Researcher: The target is the bacterial KorC protein: MSEANIRLECLRPANDGWEQPTGEEVREALKAAGFTGGQAAKALGLGAKGDRTVRRWIGGDSAIPYAAWALLCDFGNLGQIWKKD

The starting binder is a nanobody, numbered sequentially along its chain: DVQLVESGGGLVQPGGSLRLSCAASGFTFSSNIMGWFRQAPGKEREFIGAINTKGTVSYYAVSEKGRFTISRDNSKNTLYLQMNSLRPEDTAVYYCAASKYGRFSDRPEAYKYWGQGTLVTVSS

This is the structural model for those sequences.
Amino acid sequence: MSEANIRLECLRPANDGWEQPTGEEVREALKAAGFTGGQAAKALGLGAKGDRTVRRWIGGDSAIPYAAWALLCDFGNLGQIWKKD
Amino acid sequence: DVQLVESGGGLVQPGGSLRLSCAASGFTFSSNIMGWFRQAPGKEREFIGAINTKGTVSYYAVSEKGRFTISRDNSKNTLYLQMNSLRPEDTAVYYCAASKYGRFSDRPEAYKYWGQGTLVTVSS
Repeated sequence: MSEANIRLECLRPANDGWEQPTGEEVREALKAAGFTGGQAAKALGLGAKGDRTVRRWIGGDSAIPYAAWALLCDFGNLGQIWKKD
Repeated sequence: DVQLVESGGGLVQPGGSLRLSCAASGFTFSSNIMGWFRQAPGKEREFIGAINTKGTVSYYAVSEKGRFTISRDNSKNTLYLQMNSLRPEDTAVYYCAASKYGRFSDRPEAYKYWGQGTLVTVSS
């Protein structure tokens, strides 16, 4: 069992207090899902250069989009973060 | 017909340990993120932590400082809170709760079913 290394603020609905995860938090979500970067790219439907896209999120060179993050969280059993009232 | 029933509370000395149980019935326990809260006299209900549906990931309030562990047994429809290194400040009524939305939250309004609570008193 992993105690969460992802801030709870990253697990909120869009436009309702959601904070951009850090690259390290993206890496933790991959670990929770059991994905390599390439497996994440495939699961998220990122196409031919998806491995590079995931590496850039982990490295902090670009911000993971909310939708990709939300789906990754679901794969990692971190909840369906998009669900609102 | 939904019930959450906490048990295992009681009087314990500082430094002691206690394990709380929450027995669930009347809903699909294994489909719900579950949380623990507590309420001391004169204070608002305080988030302790929550656990995902499979029991593989849990979140804890920063204030518990690694002393508490949440677990669940879906085959027994039971949620647990293991509390160690108890302090007088941990004296409270402890509540289990089932999440409304399928996401983690530290806010009581994100929870739809609540138990009646079990009292934990930490005193010498």

Where do they meet?

Modeller: The binder's CDR2 loop lies along KorC's N-terminal stretch and against its Asn77 and Leu78. CDR3 reaches the target's helical Leu8 and Leu11 and its C-terminal tail, from Gln80 to Asp85. All structures and outcomes here are computed, and none is confirmed by experiment.

Researcher: What happens with p.Gly102Phe and p.Asp106Glu in CDR3?

Modeller: The pair underperforms the start in silico by a wide margin. Binder Gly102 originally shares a backbone hydrogen bond with target Gln80, while binder Asp106 rests against target Leu8. The variant cannot be placed reliably. A phenyl ring may crowd the close approach that glycine allows, but either swap could be responsible.

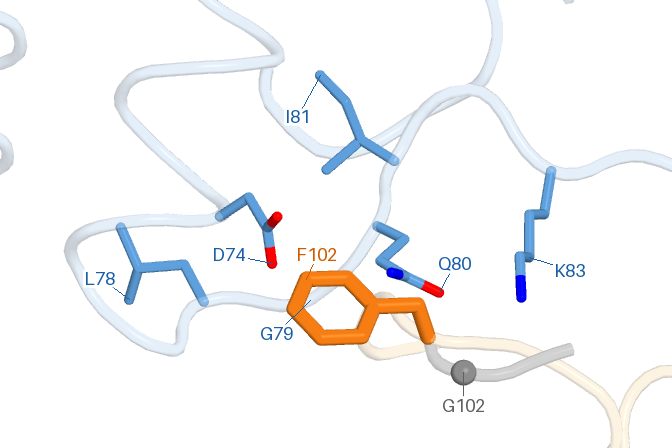
The p.Gly102Phe swap is overlaid on the earlier pose near target Gly79 and Gln80, with the old side chain gray, the new orange and target residues blue. In every panel, a dashed line is a polar contact in that particular model; the text follows the consensus of the predictions, so the two can differ.

Researcher: And p.Val57Tyr with p.Ser58Ala in CDR2?

Modeller: This trial outperforms the start in silico and becomes the running best. Binder Tyr57 keeps valine's contact with target Leu78 and adds a hydrogen bond to the target's Ile6 backbone, which binder Tyr59 relinquishes. Binder Ala58 loses serine's backbone bond to target Ala4. Tyrosine's reach and polar tip plausibly suit exposed backbone beside a hydrophobic patch, though the swaps are not separated.

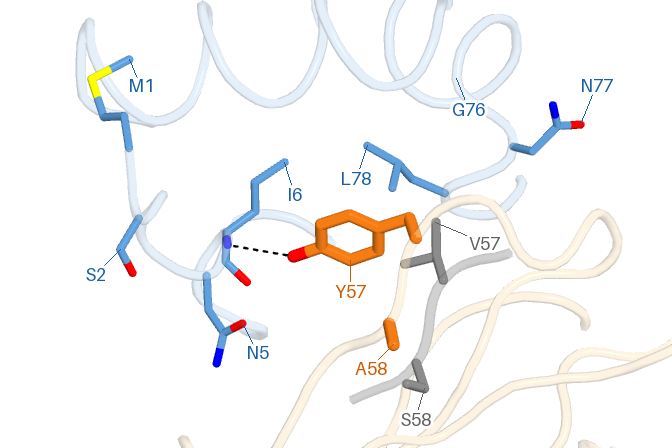
The p.Val57Tyr and p.Ser58Ala swaps appear with target Asn5, Ile6 and Leu78.

Researcher: What about p.Tyr57Phe with p.Tyr101Asn in CDR3?

Modeller: It roughly matches the running best in silico, so neither swap is kept. Binder Phe57 loses the bond to target Ile6 but touches target Ala4 and Leu78. At binder position 101, packing against target Asp85 gives way to hydrogen bonds with that residue and the neighbouring Lys84 backbone. A gain may offset a loss, or both may matter little here.

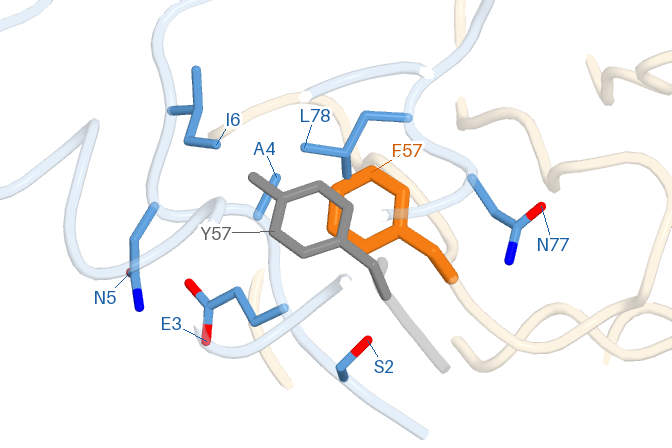
The p.Tyr57Phe swap is shown with target Ala4, Ile6 and Leu78.

Researcher: How do p.Tyr57Arg and p.Tyr59Arg fare?

Modeller: They underperform the running best heavily in silico. The binder's two tyrosines cover target Asn5, Ile6, Leu8 and Leu78, whereas the arginine variant has no dependable pose. Flexible, positively charged side chains probably suit this largely hydrophobic surface poorly.

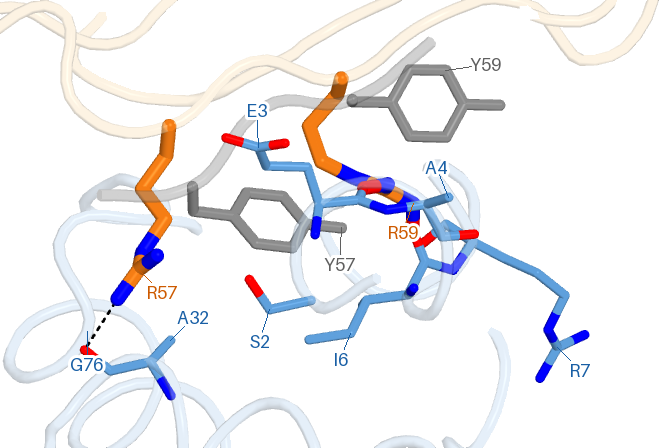
The p.Tyr57Arg and p.Tyr59Arg swaps are drawn with target Glu3, Ile6 and Arg7.

Researcher: What comes of p.Asn32Arg in CDR1 with p.Arg103Asn in CDR3?

Modeller: Together they outperform the running best in silico, and both carry forward. Binder residue 32 has no steady contact before or after. Binder Arg103 gives up target Pro13, Ile81, Lys83 and Asp85, and its replacement bonds to the target's Gln80 backbone. A positive charge near target Arg12 also disappears. Elsewhere, binder Asn52 moves its hydrogen bond from the target's Asn77 backbone to Gly76, and binder Thr56 engages target Ala32. Reduced repulsion or this CDR2 adjustment might explain the gain.

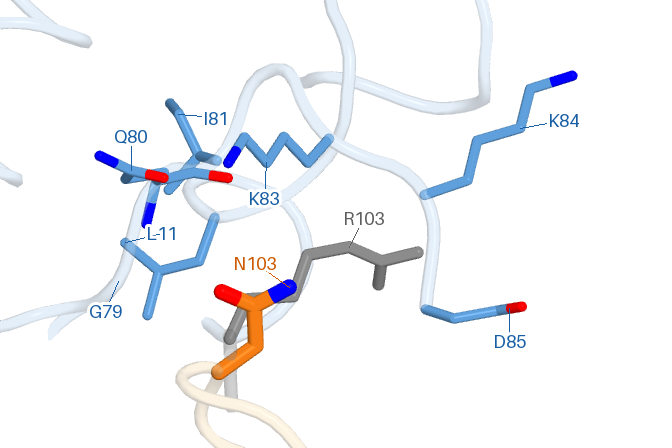
The p.Arg103Asn swap appears with target Gln80, Lys83 and Asp85.

Researcher: And p.Ser99Asp, p.Tyr101His and p.Asn103Arg, all in CDR3?

Modeller: The trio outperforms in silico, giving a new running best. Restored binder Arg103 trades asparagine's bond to target Gln80 for one to the target's Lys83 backbone and a salt bridge with its Asp85. Binder His101 leans on that same aspartate, as tyrosine does, and binder residue 99 still lacks a steady contact. Charge pairing with the tail may help, but the preceding trial improves while removing arginine, so its value is uncertain.

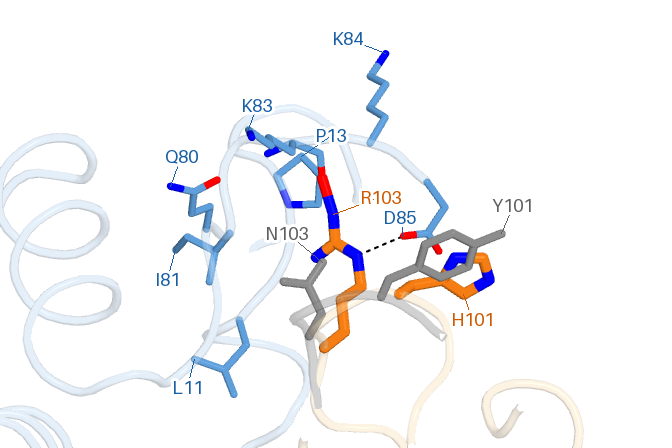
The p.Asn103Arg and p.Tyr101His swaps are shown with target Lys83, Lys84 and Asp85.

Researcher: What does p.Tyr57Phe do alongside p.Ala110Gly in CDR3?

Modeller: That combination underperforms the running best in silico. Without the hydroxyl, binder residue 57 keeps target Leu78 but loses target Ile6 and Ala32. Binder Asn52 and Thr56 also release target Gly76 and Ala32. Binder residue 110 has no steady contact either way, so the hydroxyl may matter more in this CDR2 arrangement than in the earlier one.

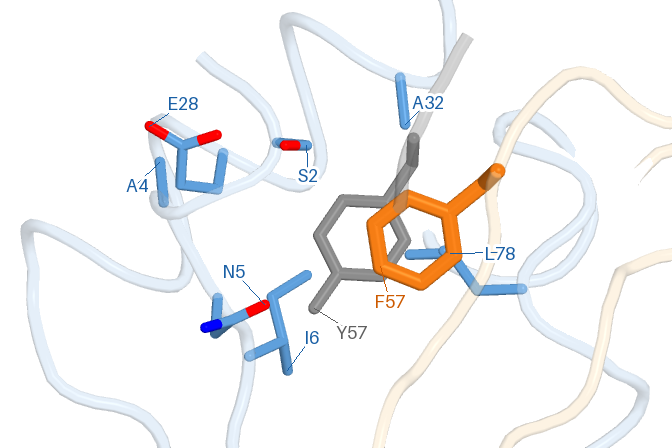
The p.Tyr57Phe swap is drawn with target Ile6, Ala32 and Leu78.

Researcher: How about p.Thr53Asn, p.Tyr57Trp and p.Tyr59His in CDR2?

Modeller: In silico, these underperform the running best. Binder Trp57 still lies against target Ile6 and Leu78, but the backbone bond passes to binder His59, which loses tyrosine's contact with target Asn5. Binder residue 53 only grazes target Asn77 in either form. Contact with target Ala32 is lost, suggesting that aromatic bulk alone does not preserve the fit.

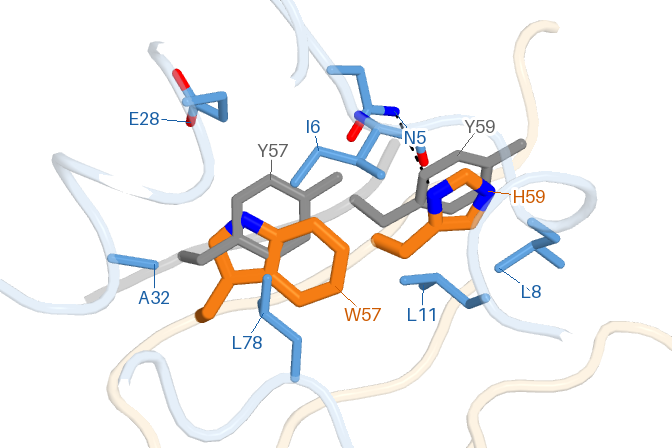
The p.Tyr57Trp and p.Tyr59His swaps appear with target Ile6, Leu8 and Leu78.

Researcher: What if p.Tyr57Val and p.His101Tyr restore two starting residues?

Modeller: The result underperforms the running best in silico by a large margin. Binder Val57 touches target Ala4 and Leu78 but lacks tyrosine's hold on target Ile6 and Ala32. Binder Tyr101 keeps target Asp85 and adds its neighbour Lys84. The visible losses point toward the short, nonpolar valine, without clearing the other swap.

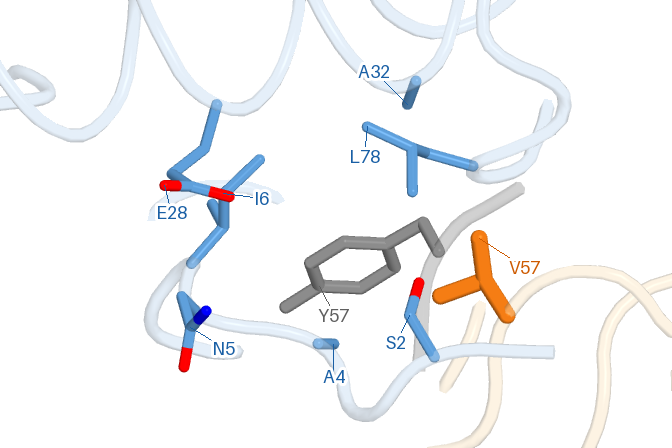
The p.Tyr57Val swap is shown with target Ala4, Ile6 and Leu78.

Researcher: Where do p.Asn52His, p.Tyr59Gln and p.Arg103Gln lead?

Modeller: To a design that greatly underperforms the running best in silico. They replace the binder residues that meet target Gly76 and Asn77, the target's N-terminal stretch and its tail, respectively. Glutamine offers neither tyrosine's ring nor arginine's charge, but with no trustworthy pose the cause remains open.

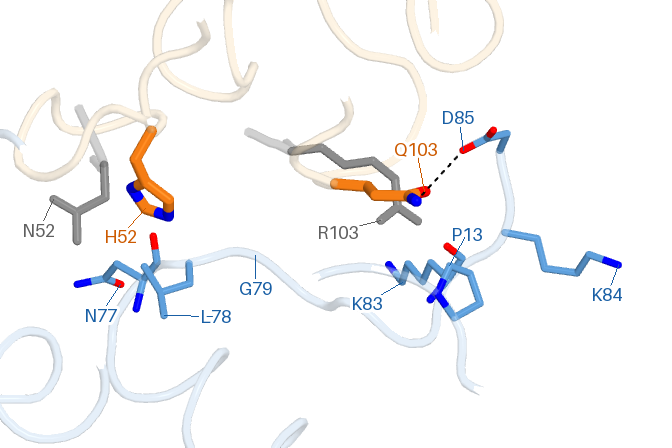
The p.Arg103Gln and p.Asn52His swaps are drawn with target Asn77, Lys83 and Asp85.

Researcher: And p.Tyr59Ile with p.Asp106Met?

Modeller: Against the running best, they underperform sharply in silico. Binder Ile59 retains target Leu8 but loses target Asn5 and Ile6, while binder Met106 touches that leucine just as aspartate does. The bonds to target Gly76 and Ala32 also go. A branched aliphatic chain may be unable to span the surface that tyrosine covers.

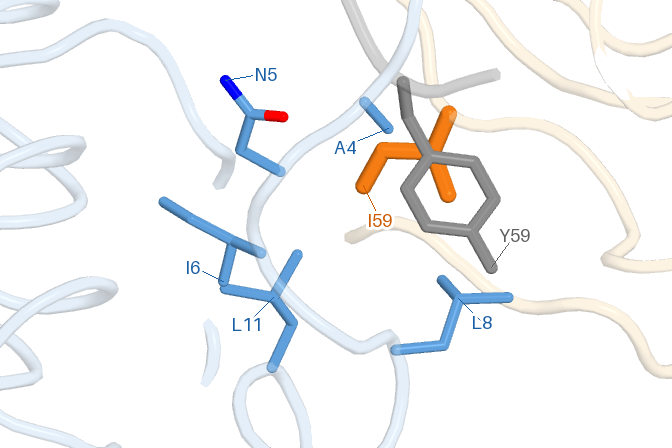
The p.Tyr59Ile swap appears with target Asn5, Ile6 and Leu8.

Researcher: What follows from p.Tyr57Phe and p.Tyr59Met?

Modeller: This pair underperforms the running best in silico. Binder Phe57 keeps only target Leu78, and binder Met59 only target Leu8. The pose shifts, and neither holds target Ile6 any longer. Hydrophobic side chains seem sufficient to reach the leucines, but not to reproduce the tyrosines' wider contacts.

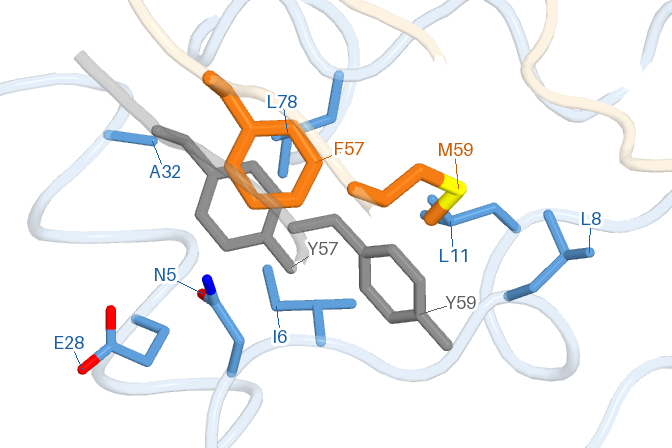
The p.Tyr57Phe and p.Tyr59Met swaps are shown with target Ile6, Leu8 and Leu78.

Researcher: How does CDR3 take p.Gly102Pro, p.Arg103Tyr and p.Phe104Tyr?

Modeller: The variant underperforms the running best severely in silico. Beforehand, binder Gly102 brushes target Gly79, binder Arg103 pairs with target Asp85, and binder Phe104 sits against target Leu11 and Leu78. Afterwards, no reliable placement emerges. Proline restricts the backbone, the charge disappears and a hydroxyl is added at a hydrophobic contact, and any of these could hurt.

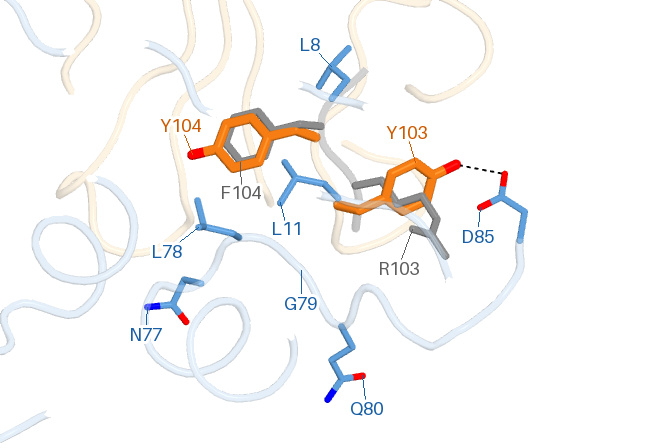
The p.Arg103Tyr and p.Phe104Tyr swaps are drawn with target Leu11, Leu78 and Asp85.

Researcher: What about p.Asn52Pro, p.Tyr57Val and p.His101Tyr?

Modeller: In silico, they underperform the running best by a long way. Binder Pro52 stays against target Asn77 but cannot donate asparagine's hydrogen bond to target Gly76. In a shifted pose, binder Val57 meets target Glu3 and Ala4 instead of tyrosine's partners, while binder residue 101 keeps target Asp85. The other two swaps already fare very poorly together, so proline's share is unclear.

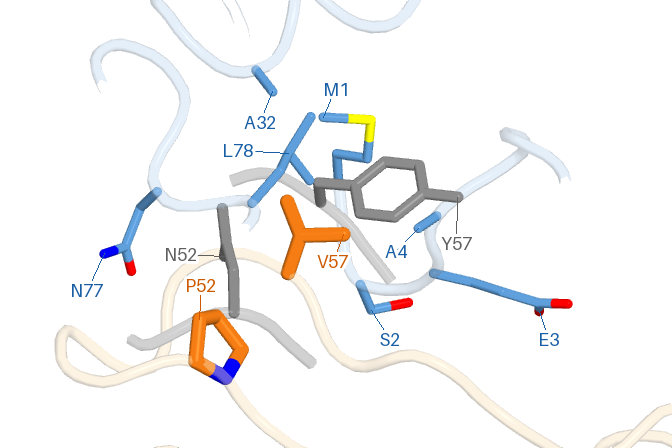
The p.Tyr57Val and p.Asn52Pro swaps appear with target Glu3, Ala4 and Asn77.

Researcher: And p.Tyr57Val paired with p.Ala110Gly?

Modeller: It underperforms the running best in silico. Binder Val57 again exchanges target Ile6 and Ala32 for Ala4, and binder Gly110 now just skims target Asp85. The drop is smaller than when valine accompanies p.His101Tyr, hinting that the partner swap matters, although the contacts do not show why.

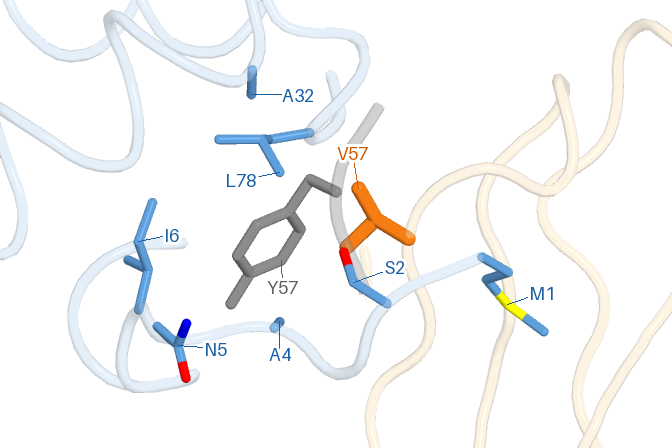
The p.Tyr57Val swap is shown with target Ala4, Ile6 and Ala32.

Researcher: What is the effect of p.Thr53Leu, p.Lys54Thr and p.Tyr59Met in CDR2?

Modeller: The three underperform the running best in silico. Binder Leu53 makes fuller contact with target Asn77, and binder Thr54 keeps lysine's contact there, while binder Asn52 moves its packing to target Leu78. Binder Met59 retains target Leu8 but loses target Asn5 and Ile6, which may outweigh the added packing.

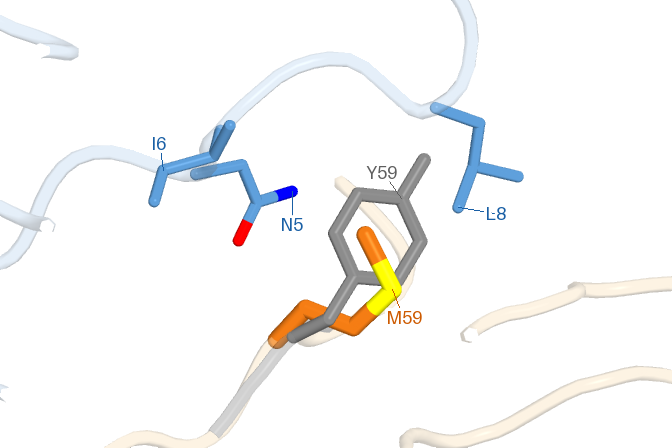
The p.Tyr59Met swap is drawn with target Asn5, Ile6 and Leu8.

Researcher: How does p.Tyr57Phe fare with p.Arg103Tyr?

Modeller: This design underperforms the running best steeply in silico. The pose moves, and binder Phe57 loses target Ile6 and Ala32. Binder Tyr103 rests on target Pro13 and Ile81, without arginine's bonds to target Lys83 and Asp85. Binder Arg107 also nears target Arg12, so repulsion may compound the loss of polar anchors in both loops.

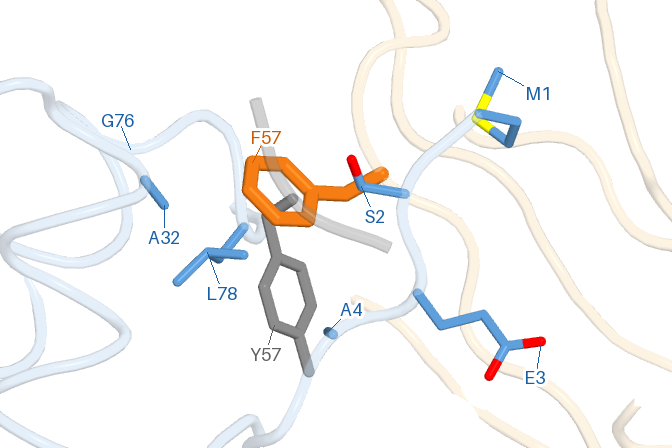
The p.Tyr57Phe swap appears with target Ser2, Ala4 and Leu78.

Researcher: And p.Asn52His with p.Tyr57Ala?

Modeller: They greatly underperform the running best in silico. Binder His52 touches target Asn77 but lacks the bond to target Gly76, and binder Ala57 makes only glancing contact with target Ser2, Asn77 and Leu78. The binder shifts and loses target Ala32, plausibly because a methyl group cannot fill tyrosine's space.

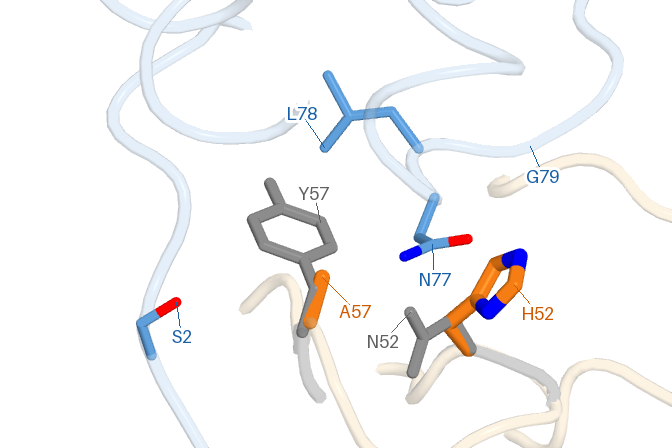
The p.Tyr57Ala and p.Asn52His swaps are shown near target Asn77 and Leu78, with the old binder overlaid on the new pose.

Researcher: Which design comes out best overall?

Modeller: The one from the sixth trial, which far outperforms the start in silico and has a confidently predicted interface. It carries p.Asn32Arg, p.Val57Tyr, p.Ser58Ala, p.Ser99Asp and p.Tyr101His, with binder Arg103 restored: DVQLVESGGGLVQPGGSLRLSCAASGFTFSSRIMGWFRQAPGKEREFIGAINTKGTYAYYAVSEKGRFTISRDNSKNTLYLQMNSLRPEDTAVYYCAADKHGRFSDRPEAYKYWGQGTLVTVSS

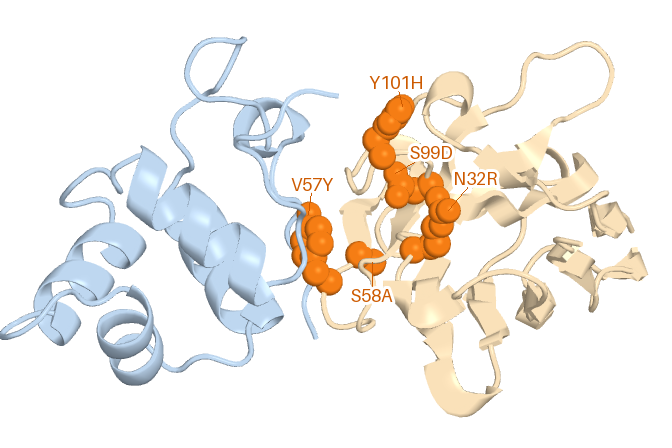
The whole final complex shows the target in pale blue and the binder in pale orange, with side chains that differ from the start as orange spheres.

Researcher: So what does KorC want from a binder?

Modeller: The predictions favor tyrosines at binder positions 57 and 59. The first combines packing against target Ala32 and Leu78 with a hydrogen bond to the target's Ile6 backbone, and the second spans target Asn5, Ile6 and Leu8. Small polar residues, binder Asn52 and Thr56, bond to the target backbone at Gly76 and Ala32.

In CDR3, the favored pattern is glycine at 102, hydrophobic Phe104 against target Leu11 and Leu78, and binder His101 and Arg103 beside target Asp85, though asparagine at 103 also features in an improvement. The predictions argue against shrinking or charging the two tyrosines, dropping the hydroxyl at 57 from the final arrangement, or putting bulky or rigid residues at 102. Since every trial combines swaps, these preferences for single positions remain inferences.